User: An arginine on a strand of a bacterial acylphosphatase lies against both chains of an antibody Fv. What surrounds it?

Target: MAADRAATHLILHGRVQGVFYRDWTVETARGLGLTGWVRNLPNGTVEAQLEGDEGAVAQMIEEMRDGPPRASVDRIERRDTEPQGFDSFARR

Starting Fv, numbered sequentially along each chain: VH: QVQLQESGPGLVKPSETLSLTCTVSGGSISSSLNYWGWIRQPPGKGLEWIGSIHSSGRTNYNPSLKSRVTISVDTSKNQFSLKMNSMTAADTAVYYCARKGWGTISPKTGVEVKLIAYWGQGTLVTVSS VL: QSALTQPPSVSGAPGQRVAISCTGSSAFDGGTHDFHWYQQLPRTAPKLLIYGSSFRPSGVPDRFSGSQSGTSASLVITGLQPEDEADYFCQSRIDGGTVAVFGTGTKVTVL

The two are predicted to dock like this:
């Protein structure tokens, strides 16, 4: 049971700011039952923390490769992390 | 394993429309992980990206060509196509279809990049009266 | 005009080292974008040689190496062989990753 919990940190590169990526991420992650956060970084990237069911995290990452219609993701940096126990998914 | 083959006319008259098709074998064009693209190369010159399409229909075009280019996908035939209007002699080139996909730099570091990994053999299109 | 400039040609004798630069223009906004390199033998399609700025796909000899510094990249060929005579193109992305840009191309001649 505890081995099913996953936490993953992501940095997404490409056309990912100014295209509603953060709002899309919040909506999509909540639909998958995930917790965590998403934010823009000054260098033009999007940073996210995903926590929850291992399968849901994997599905969310798959969705994030495409993102919202106007987005174009060309590089994903991901790193498994220890769960921090967030209780919601929000923009930061 | 994935193979791409361009088909279409080798000769186009000035002002007419170029229409090329790329047939994909050894893989499905419906995959959500890939973009399908067109690149051209005038004889003896460099490579110019034309545009790409995702299986969902989402497109990205070279801004300098966008007004006269349309890329489309036909999933039932496992093909994607290029239309380019108002052809001129400057459009004479070898045209390549290509697949953009995700390449993993390291599974341990979790870094992936989108890249053009598979190219068709290319087809020469000459624009001449 | 291309946002990525390469020298038109470089040459070396067999066994020597050659380097090919790929320099982003002042208008190039490819800060965090990766660089990829393609080898094009005569009358053939380009073949992926280096991706992610420095990674070699399976089957590419280790005498080929790539690096990136900011908006510029470099391809190095050590132990130059006659079969390395080809055109070499760098490639990156602009406009937030939606537009692919190829370098101007470099012909490598083996003397």
């Amino acid at each position: 049971m505890a081995a099913d919990r996953a936490a993953t940190h992501l940095i997404l590169h490409g056309r990912v700011q100014g295209v509603f990526y953060r709002d899309w991420t919040v909506e999509t992650a909540r639909g998958l039952g995930l917790t965590g956060w998403v934010r823009n970084l000054p260098n033009g990237t999007v940073e996210a923390q995903l926590e929850g069911d291992e399968g849901a995290v994997a599905q969310m990452i798959e969705e994030m490769r495409d993102g919202p219609p106007r987005a174009s993701v060309d590089r994903i940096e991901r790193r498994d992390t220890e769960p921090q126990g967030f209780d919601s998914f929000a923009r930061r | 394993q994935v193979q791409l083959q361009e088909s279409g006319p080798g000769l186009v008259k000035p002002s007419e429309t170029l229409s090329l098709t790329c047939t994909v074998s050894g893989g499905s064009i419906s995959s959500s992980l890939n973009y399908w693209g067109w690149i051209r190369q005038p004889p003896g010159k460099g490579l110019e990206w034309i545009g790409s399409i995702h299986s969902s229909g989402r497109t990205n075009y070279n801004p300098s060509l966008k007004s006269r280019v349309t890329i489309s996908v036909d999933t039932s035939k496992n093909q994607f196509s290029l239309k380019m209007n108002s052809m001129t002699a400057a459009d004479t080139a070898v045209y390549y279809c290509a697949r953009k996909g995700w390449g993993t730099i390291s599974p341990k570091t979790g870094v992936e990049v989108k890249l053009i990994a598979y190219w068709g053999q290319g087809t020469l299109v000459t624009v001449s009266s | 005009q291309s946002a990525l400039t390469q020298p038109p040609s470089v040459s070396g004798a067999p066994g020597q080292r050659v380097a090919i630069s790929c320099t982003g223009s002042s208008a190039f906004d490819g800060g965090t974008h990766d660089f990829h390199w393609y080898q094009q033998l005569p009358r053939t399609a380009p073949k992926l040689l280096i991706y992610g700025s420095s990674f070699r796909p399976s089957g590419v000899p280790d005498r080929f190496s790539g690096s990136q510094s900011g908006t510029s990249a470099s391809l190095v060929i050590t132990g130059l062989q006659p079969e390395d005579e080809a055109d070499y193109f760098c490639q990156s992305r602009i406009d937030g990753g939606t537009v692919a840009v190829f370098g101007t191309g470099t012909k490598v001649t083996v003397l």

Model: That is target Arg75, in a strand running from Ser72 to Arg78, which the heavy CDR3 loop follows. Nearby, target Arg65 and Asp66 sit in a helix. Nothing here has been made or measured; structures and binding effects are all predictions. Each trial is compared with the template, the best design so far.

User: Heavy Arg58, in CDR2, grazes target Pro69. How would Arg58 to Glu change engagement?

Model: It is predicted to weaken it. Glu grazes Pro69 too, so the contacts offer no explanation.

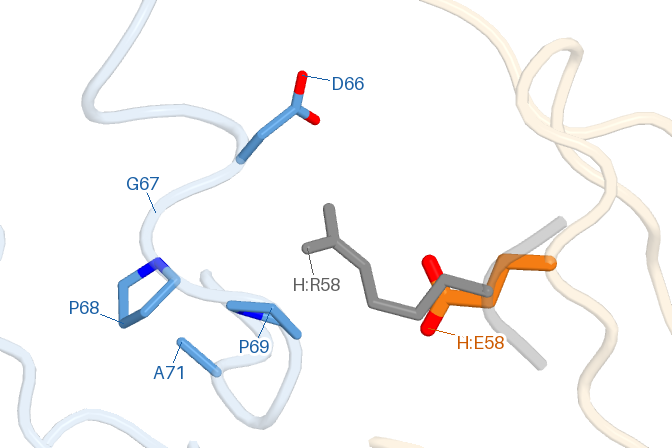
Heavy Arg58 to Glu near target Asp66 and Pro69, with the old side chain gray, the new orange and the target blue. Here and below, any dashes link polar atoms that lie close in one sampled model; some don't hold up in repeat predictions, and the text doesn't count them.

User: Heavy His54, also in CDR2, just reaches target Asp66. Is His54 to Arg likely to be harmful?

Model: No, it is predicted to help, and joins the template. The longer, reliably positive side chain forms a salt bridge with Asp66, apparently outweighing a lost bridge between heavy Glu112 and target Arg78.

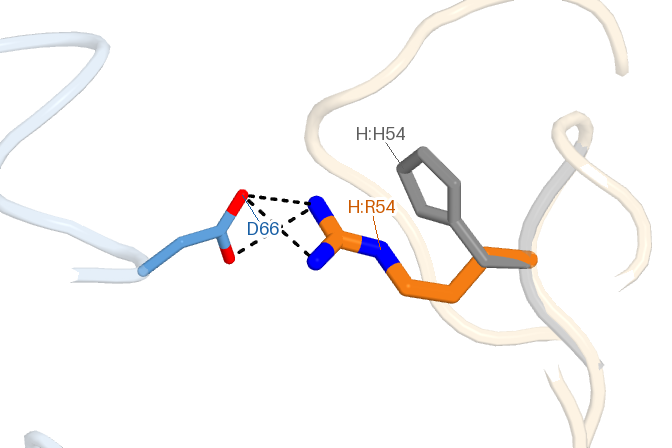
Heavy His54 to Arg beside target Asp66.

User: Heavy Lys108 and light Asp95, both in CDR3 loops, make no lasting contact. Is Lys108 to Glu with Asp95 to Asn harmful or helpful?

Model: Very harmful, in the prediction. Asn95 hydrogen-bonds to target Arg15, but the binder shifts and light His33 slips off target Asp74. Neither edit can be blamed separately.

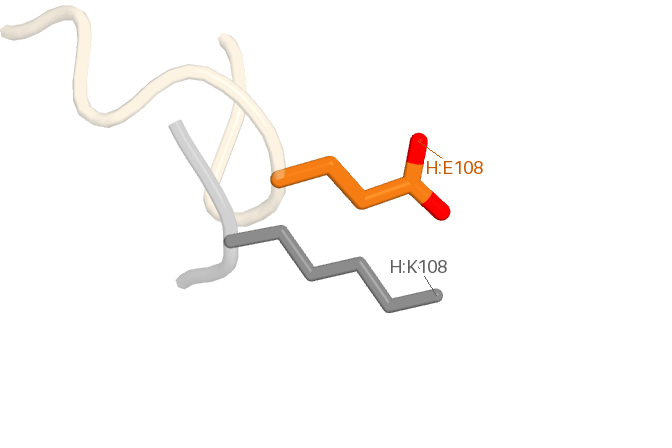
Heavy Lys108 to Glu, with no target residue close enough to draw.

User: Heavy Val111 rests against target Arg75 and Glu77. How would binding shift with Val111 to Thr?

Model: It is expected to weaken sharply. No reliable pose emerges, so the cause is unclear.

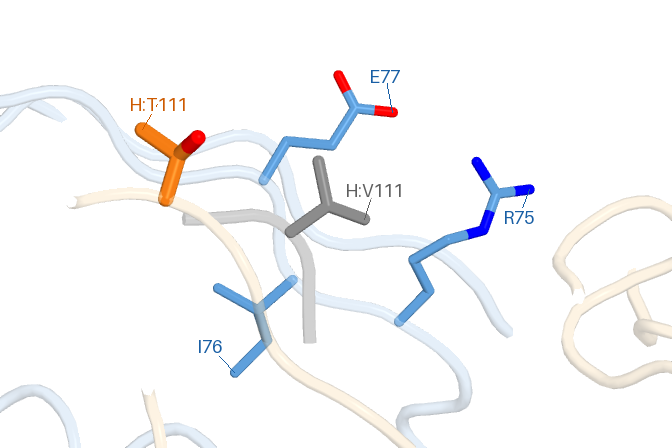
Heavy Val111 to Thr, overlaid on the template pose by target Arg75 and Glu77.

User: Heavy Arg54 pairs with target Asp66. If I introduce Arg54 to Tyr, does binding go down?

Model: Yes, predicted binding drops steeply. Tyr only brushes Asp66, as His did, suggesting that this spot rewards positive charge over a ring.

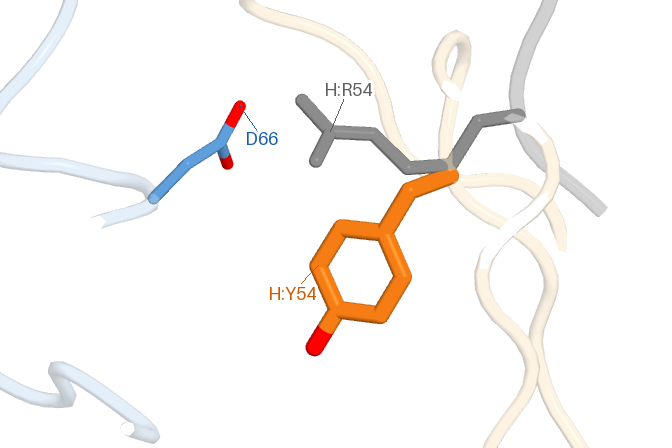
Heavy Arg54 to Tyr beside target Asp66.

User: Light Arg93 hydrogen-bonds to target Ser72 and the Val73 backbone and bridges to Asp74; light Ile94 has no regular partner. How would Arg93 to Ser with Ile94 to Tyr change engagement?

Model: Modelled engagement strengthens, and both edits enter the template. Neither new residue holds the target, but light Asp95 gains a salt bridge with target Arg15, heavy Lys114 settles against Asp74, and light Asp34 leaves that like-charged neighbour. This rearrangement may explain the gain, though neither edit is isolated.

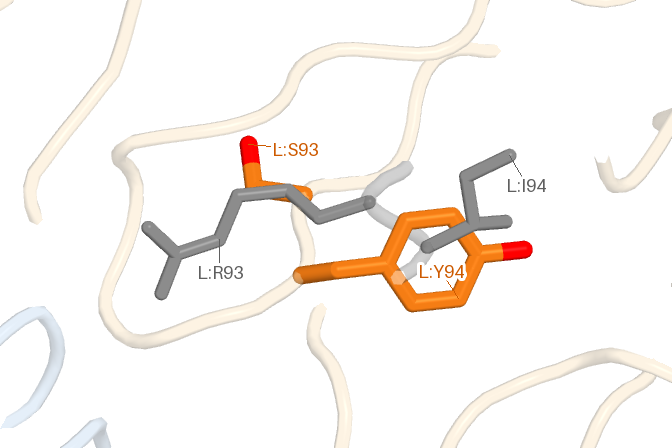
Light Arg93 to Ser and Ile94 to Tyr, with no target residue close enough to draw.

User: Heavy Gly110 hydrogen-bonds to target Arg78, backbone to backbone. Is Gly110 to Thr likely to be harmful?

Model: Yes, by prediction. Thr keeps that bond and adds another, plus packing against Arg78, but light Asp34 loses its packing against Arg75. Perhaps a branched residue strains the loop.

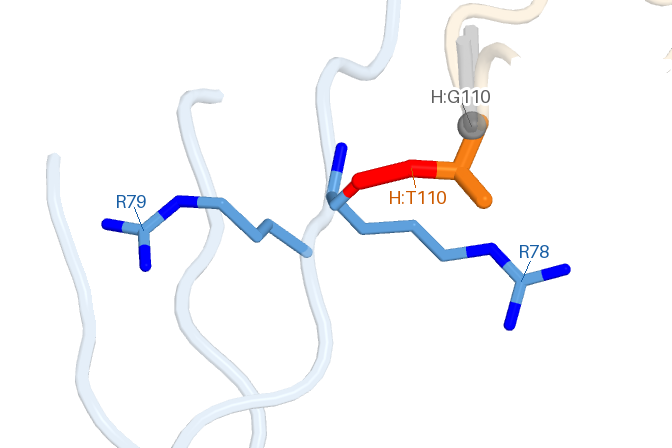
Heavy Gly110 to Thr near target Arg78 and Arg79.

User: Heavy Val111 now leans on target Arg75 alone. Is Val111 to Thr harmful or helpful on this template?

Model: Neither, the prediction suggests, and Val stays. Thr moves against target Glu77, and heavy Gly110 loses its bond to Arg78. The contrast with the earlier trial suggests that tolerance depends on the surrounding design.

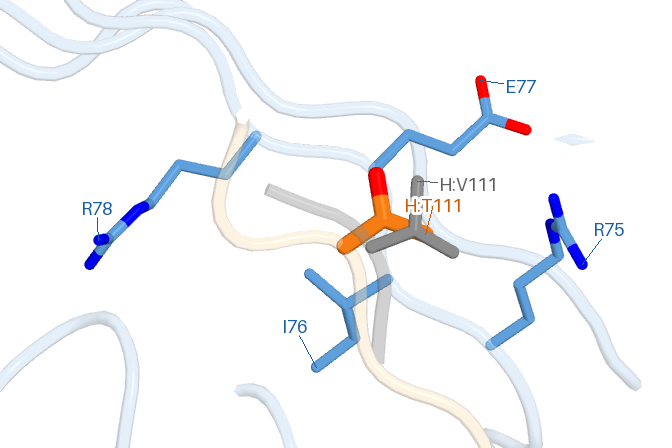
Heavy Val111 to Thr by target Arg75, Glu77 and Arg78.

User: Light Asp29, in CDR1, has no stable contact. How would binding shift with Asp29 to Thr?

Model: Predicted binding hardly moves, probably because Thr stays clear of the target too. The template keeps Asp.

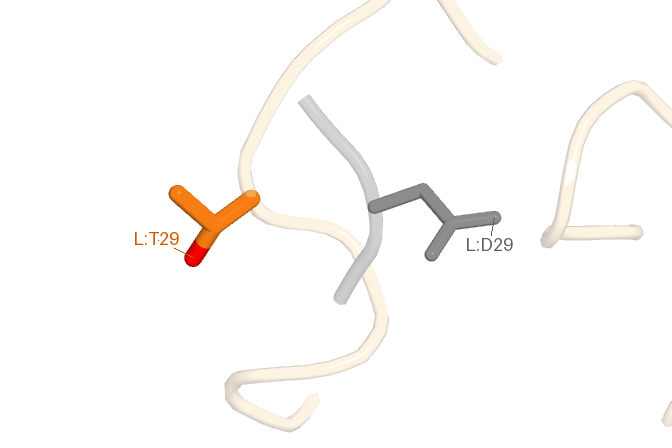
Light Asp29 to Thr, with no target residue close enough to draw.

User: Heavy Lys114 lies against target Val73 and Asp74 and hydrogen-bonds to both backbones. If I introduce Lys114 to Phe, does binding go down?

Model: Yes, computed binding falls heavily, with no trustworthy pose. A rigid ring cannot donate Lys's side-chain hydrogen bond and probably suits the acidic surroundings poorly.

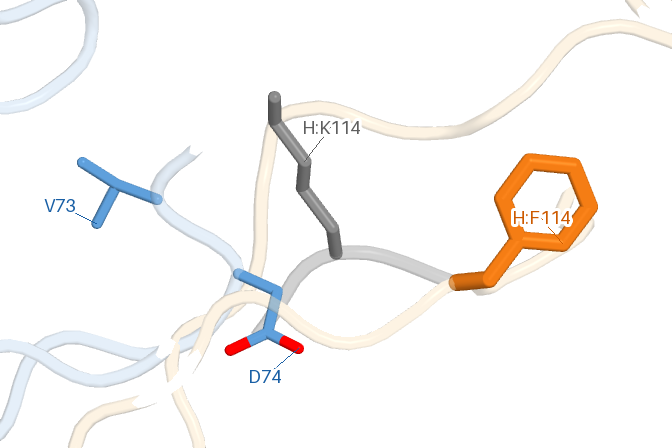
Heavy Lys114 to Phe, overlaid on the template pose by target Val73 and Asp74.

User: Heavy Asn60 has no steady partner, while heavy Val111 touches target Arg75. How would Asn60 to Tyr with Val111 to Thr change engagement?

Model: It weakens in the model. Tyr60 finds no partner; Thr111 meets target Glu77 and bonds to the Arg78 backbone, while heavy Gly110 lets go. Thr alone is about neutral on this template, which points to Tyr60 or the combination.

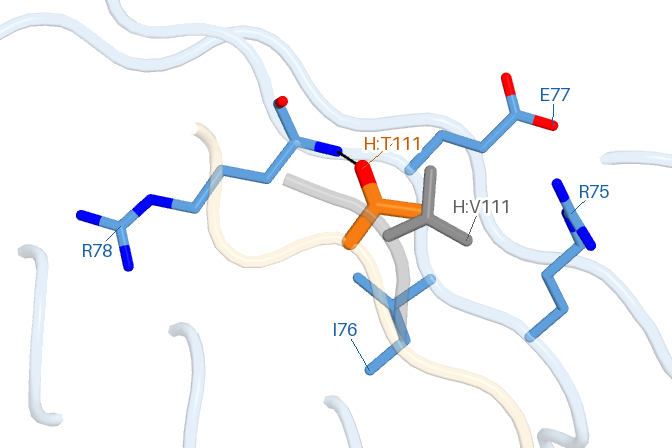
Heavy Val111 to Thr by target Arg75, Glu77 and Arg78.

User: Light Asp34, in CDR1, nestles against target Arg75 in a salt bridge. Is Asp34 to Trp likely to be harmful?

Model: Yes, the predicted loss is large. Trp still touches Arg75 but cannot pair with its charge, and new hydrogen bonds from heavy Arg58 to the target backbone apparently do not compensate.

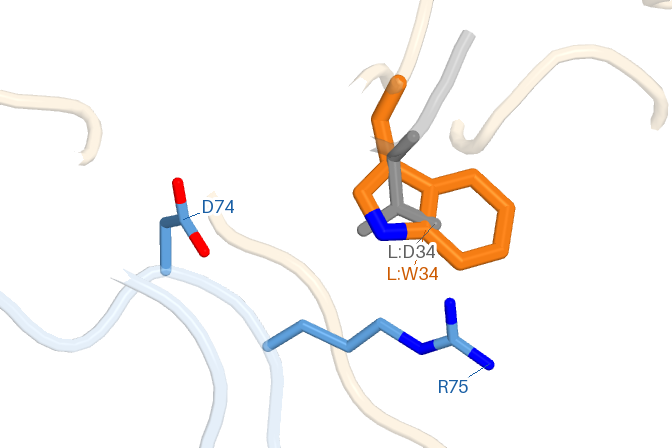
Light Asp34 to Trp by target Asp74 and Arg75.

User: Heavy Trp102, in CDR3, covers target Arg65 and Val73 through Ile76. Is Trp102 to Tyr harmful or helpful?

Model: Severely harmful, as modelled. Tyr retains Arg65 and Ile76 and hydrogen-bonds to the Val73 backbone, but loses Asp74 and Arg75. The smaller ring seems unable to span the patch.

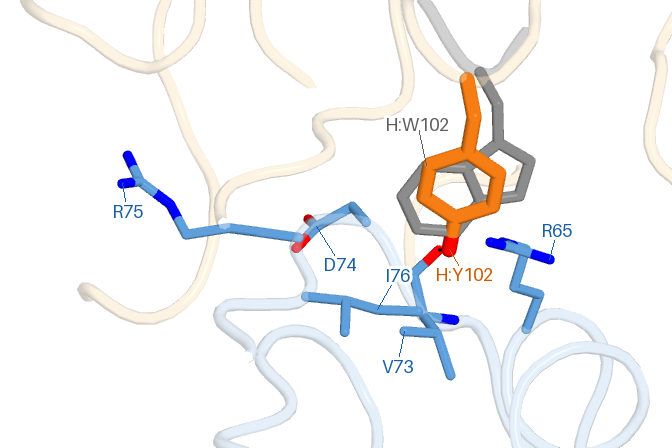
Heavy Trp102 to Tyr against target Arg65 and Val73 through Ile76.

User: Heavy Asn34, in CDR1, makes no lasting contact; light Asp95 bridges to target Arg15. How would binding shift with Asn34 to Tyr and Asp95 to Asn?

Model: It is predicted to weaken. Neither new residue engages the target, and light Asp34 loses packing against Arg75. The missing Arg15 bridge is a plausible cause, but Tyr34 could contribute.

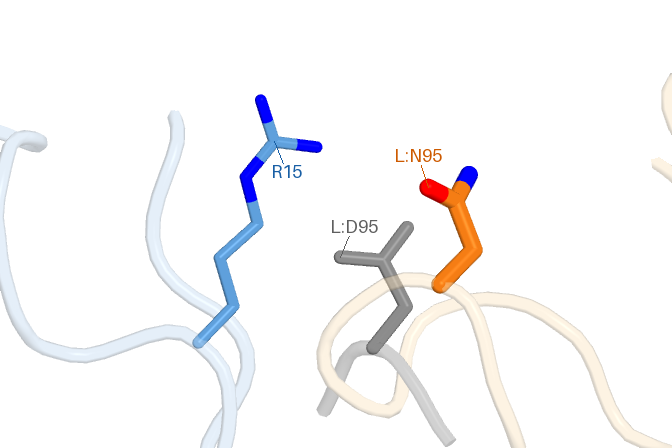
Light Asp95 to Asn near target Arg15.

User: Heavy Val113 presses against target Arg75, which light Gly52, in CDR2, skims. If I introduce Val113 to Ile and Gly52 to Glu, does binding go down?

Model: Yes, a steep drop is predicted, without a dependable pose. Both edits add bulk near Arg75, so crowding from either is possible.

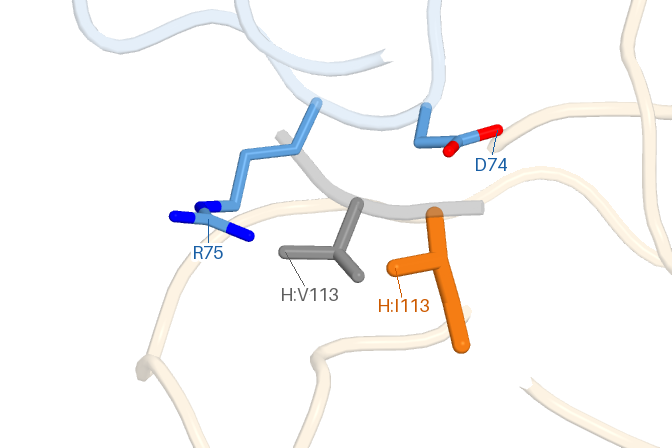
Heavy Val113 to Ile by target Asp74 and Arg75.

User: Heavy Trp102 spans target Arg65 and the strand, and light Gly96 hydrogen-bonds through its backbone to target Ser72. How would Trp102 to Asp with Gly96 to Thr change engagement?

Model: Modelled engagement weakens greatly, and no convincing pose appears. Losing the broad ring is a likely cause, given the Tyr result, though Thr96's share is unknown.

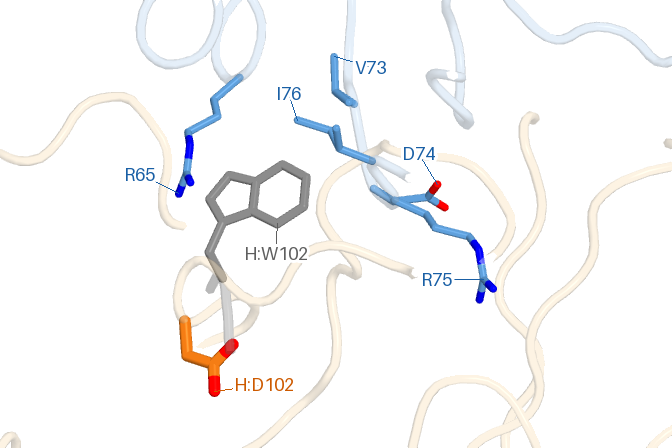
Heavy Trp102 to Asp, overlaid on the template pose by target Arg65 and Val73 through Ile76.

User: Which design comes out best?

Model: The one carrying heavy His54 to Arg, light Arg93 to Ser and light Ile94 to Tyr. It is predicted to bind better than the start, with a confidently modelled interface.

Its sequences: VH: QVQLQESGPGLVKPSETLSLTCTVSGGSISSSLNYWGWIRQPPGKGLEWIGSIRSSGRTNYNPSLKSRVTISVDTSKNQFSLKMNSMTAADTAVYYCARKGWGTISPKTGVEVKLIAYWGQGTLVTVSS VL: QSALTQPPSVSGAPGQRVAISCTGSSAFDGGTHDFHWYQQLPRTAPKLLIYGSSFRPSGVPDRFSGSQSGTSASLVITGLQPEDEADYFCQSSYDGGTVAVFGTGTKVTVL

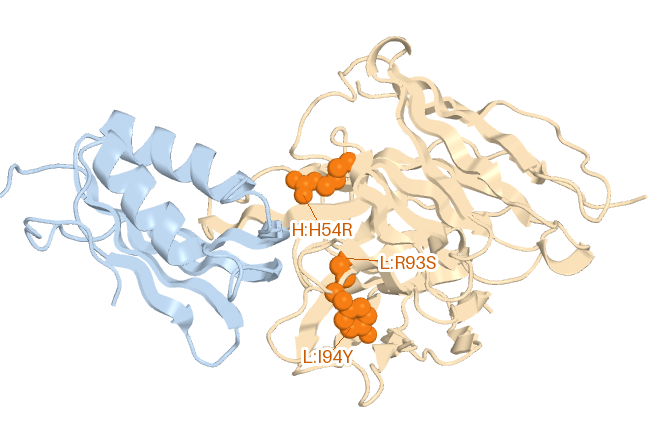
The final complex, with the target pale blue, the binder pale orange and the changed side chains as orange spheres.

User: What does this target want from a binder?

Model: The predictions favor a heavy CDR3 that follows the target strand, with backbone hydrogen bonds from Gly110, Glu112 and Lys114. They favor broad Trp at heavy 102, Gly at 110, flexible, positive Lys at 114, and compact valines at 111 and 113 against target Arg75, though the evidence for those valines is less clear.

Around that core they favor complementary charges: light Asp34 for target Arg75, heavy Glu112 for Arg65 and, more tentatively, light Asp95 for Arg15. Arg is preferred at heavy 54, although in the final model it is heavy Ser32 that bonds to target Asp66.

They argue against shrinking heavy Trp102, reversing the charge at heavy 58, or putting rings in place of heavy Arg54, heavy Lys114 or light Asp34. Extra contacts alone do not ensure better predicted binding.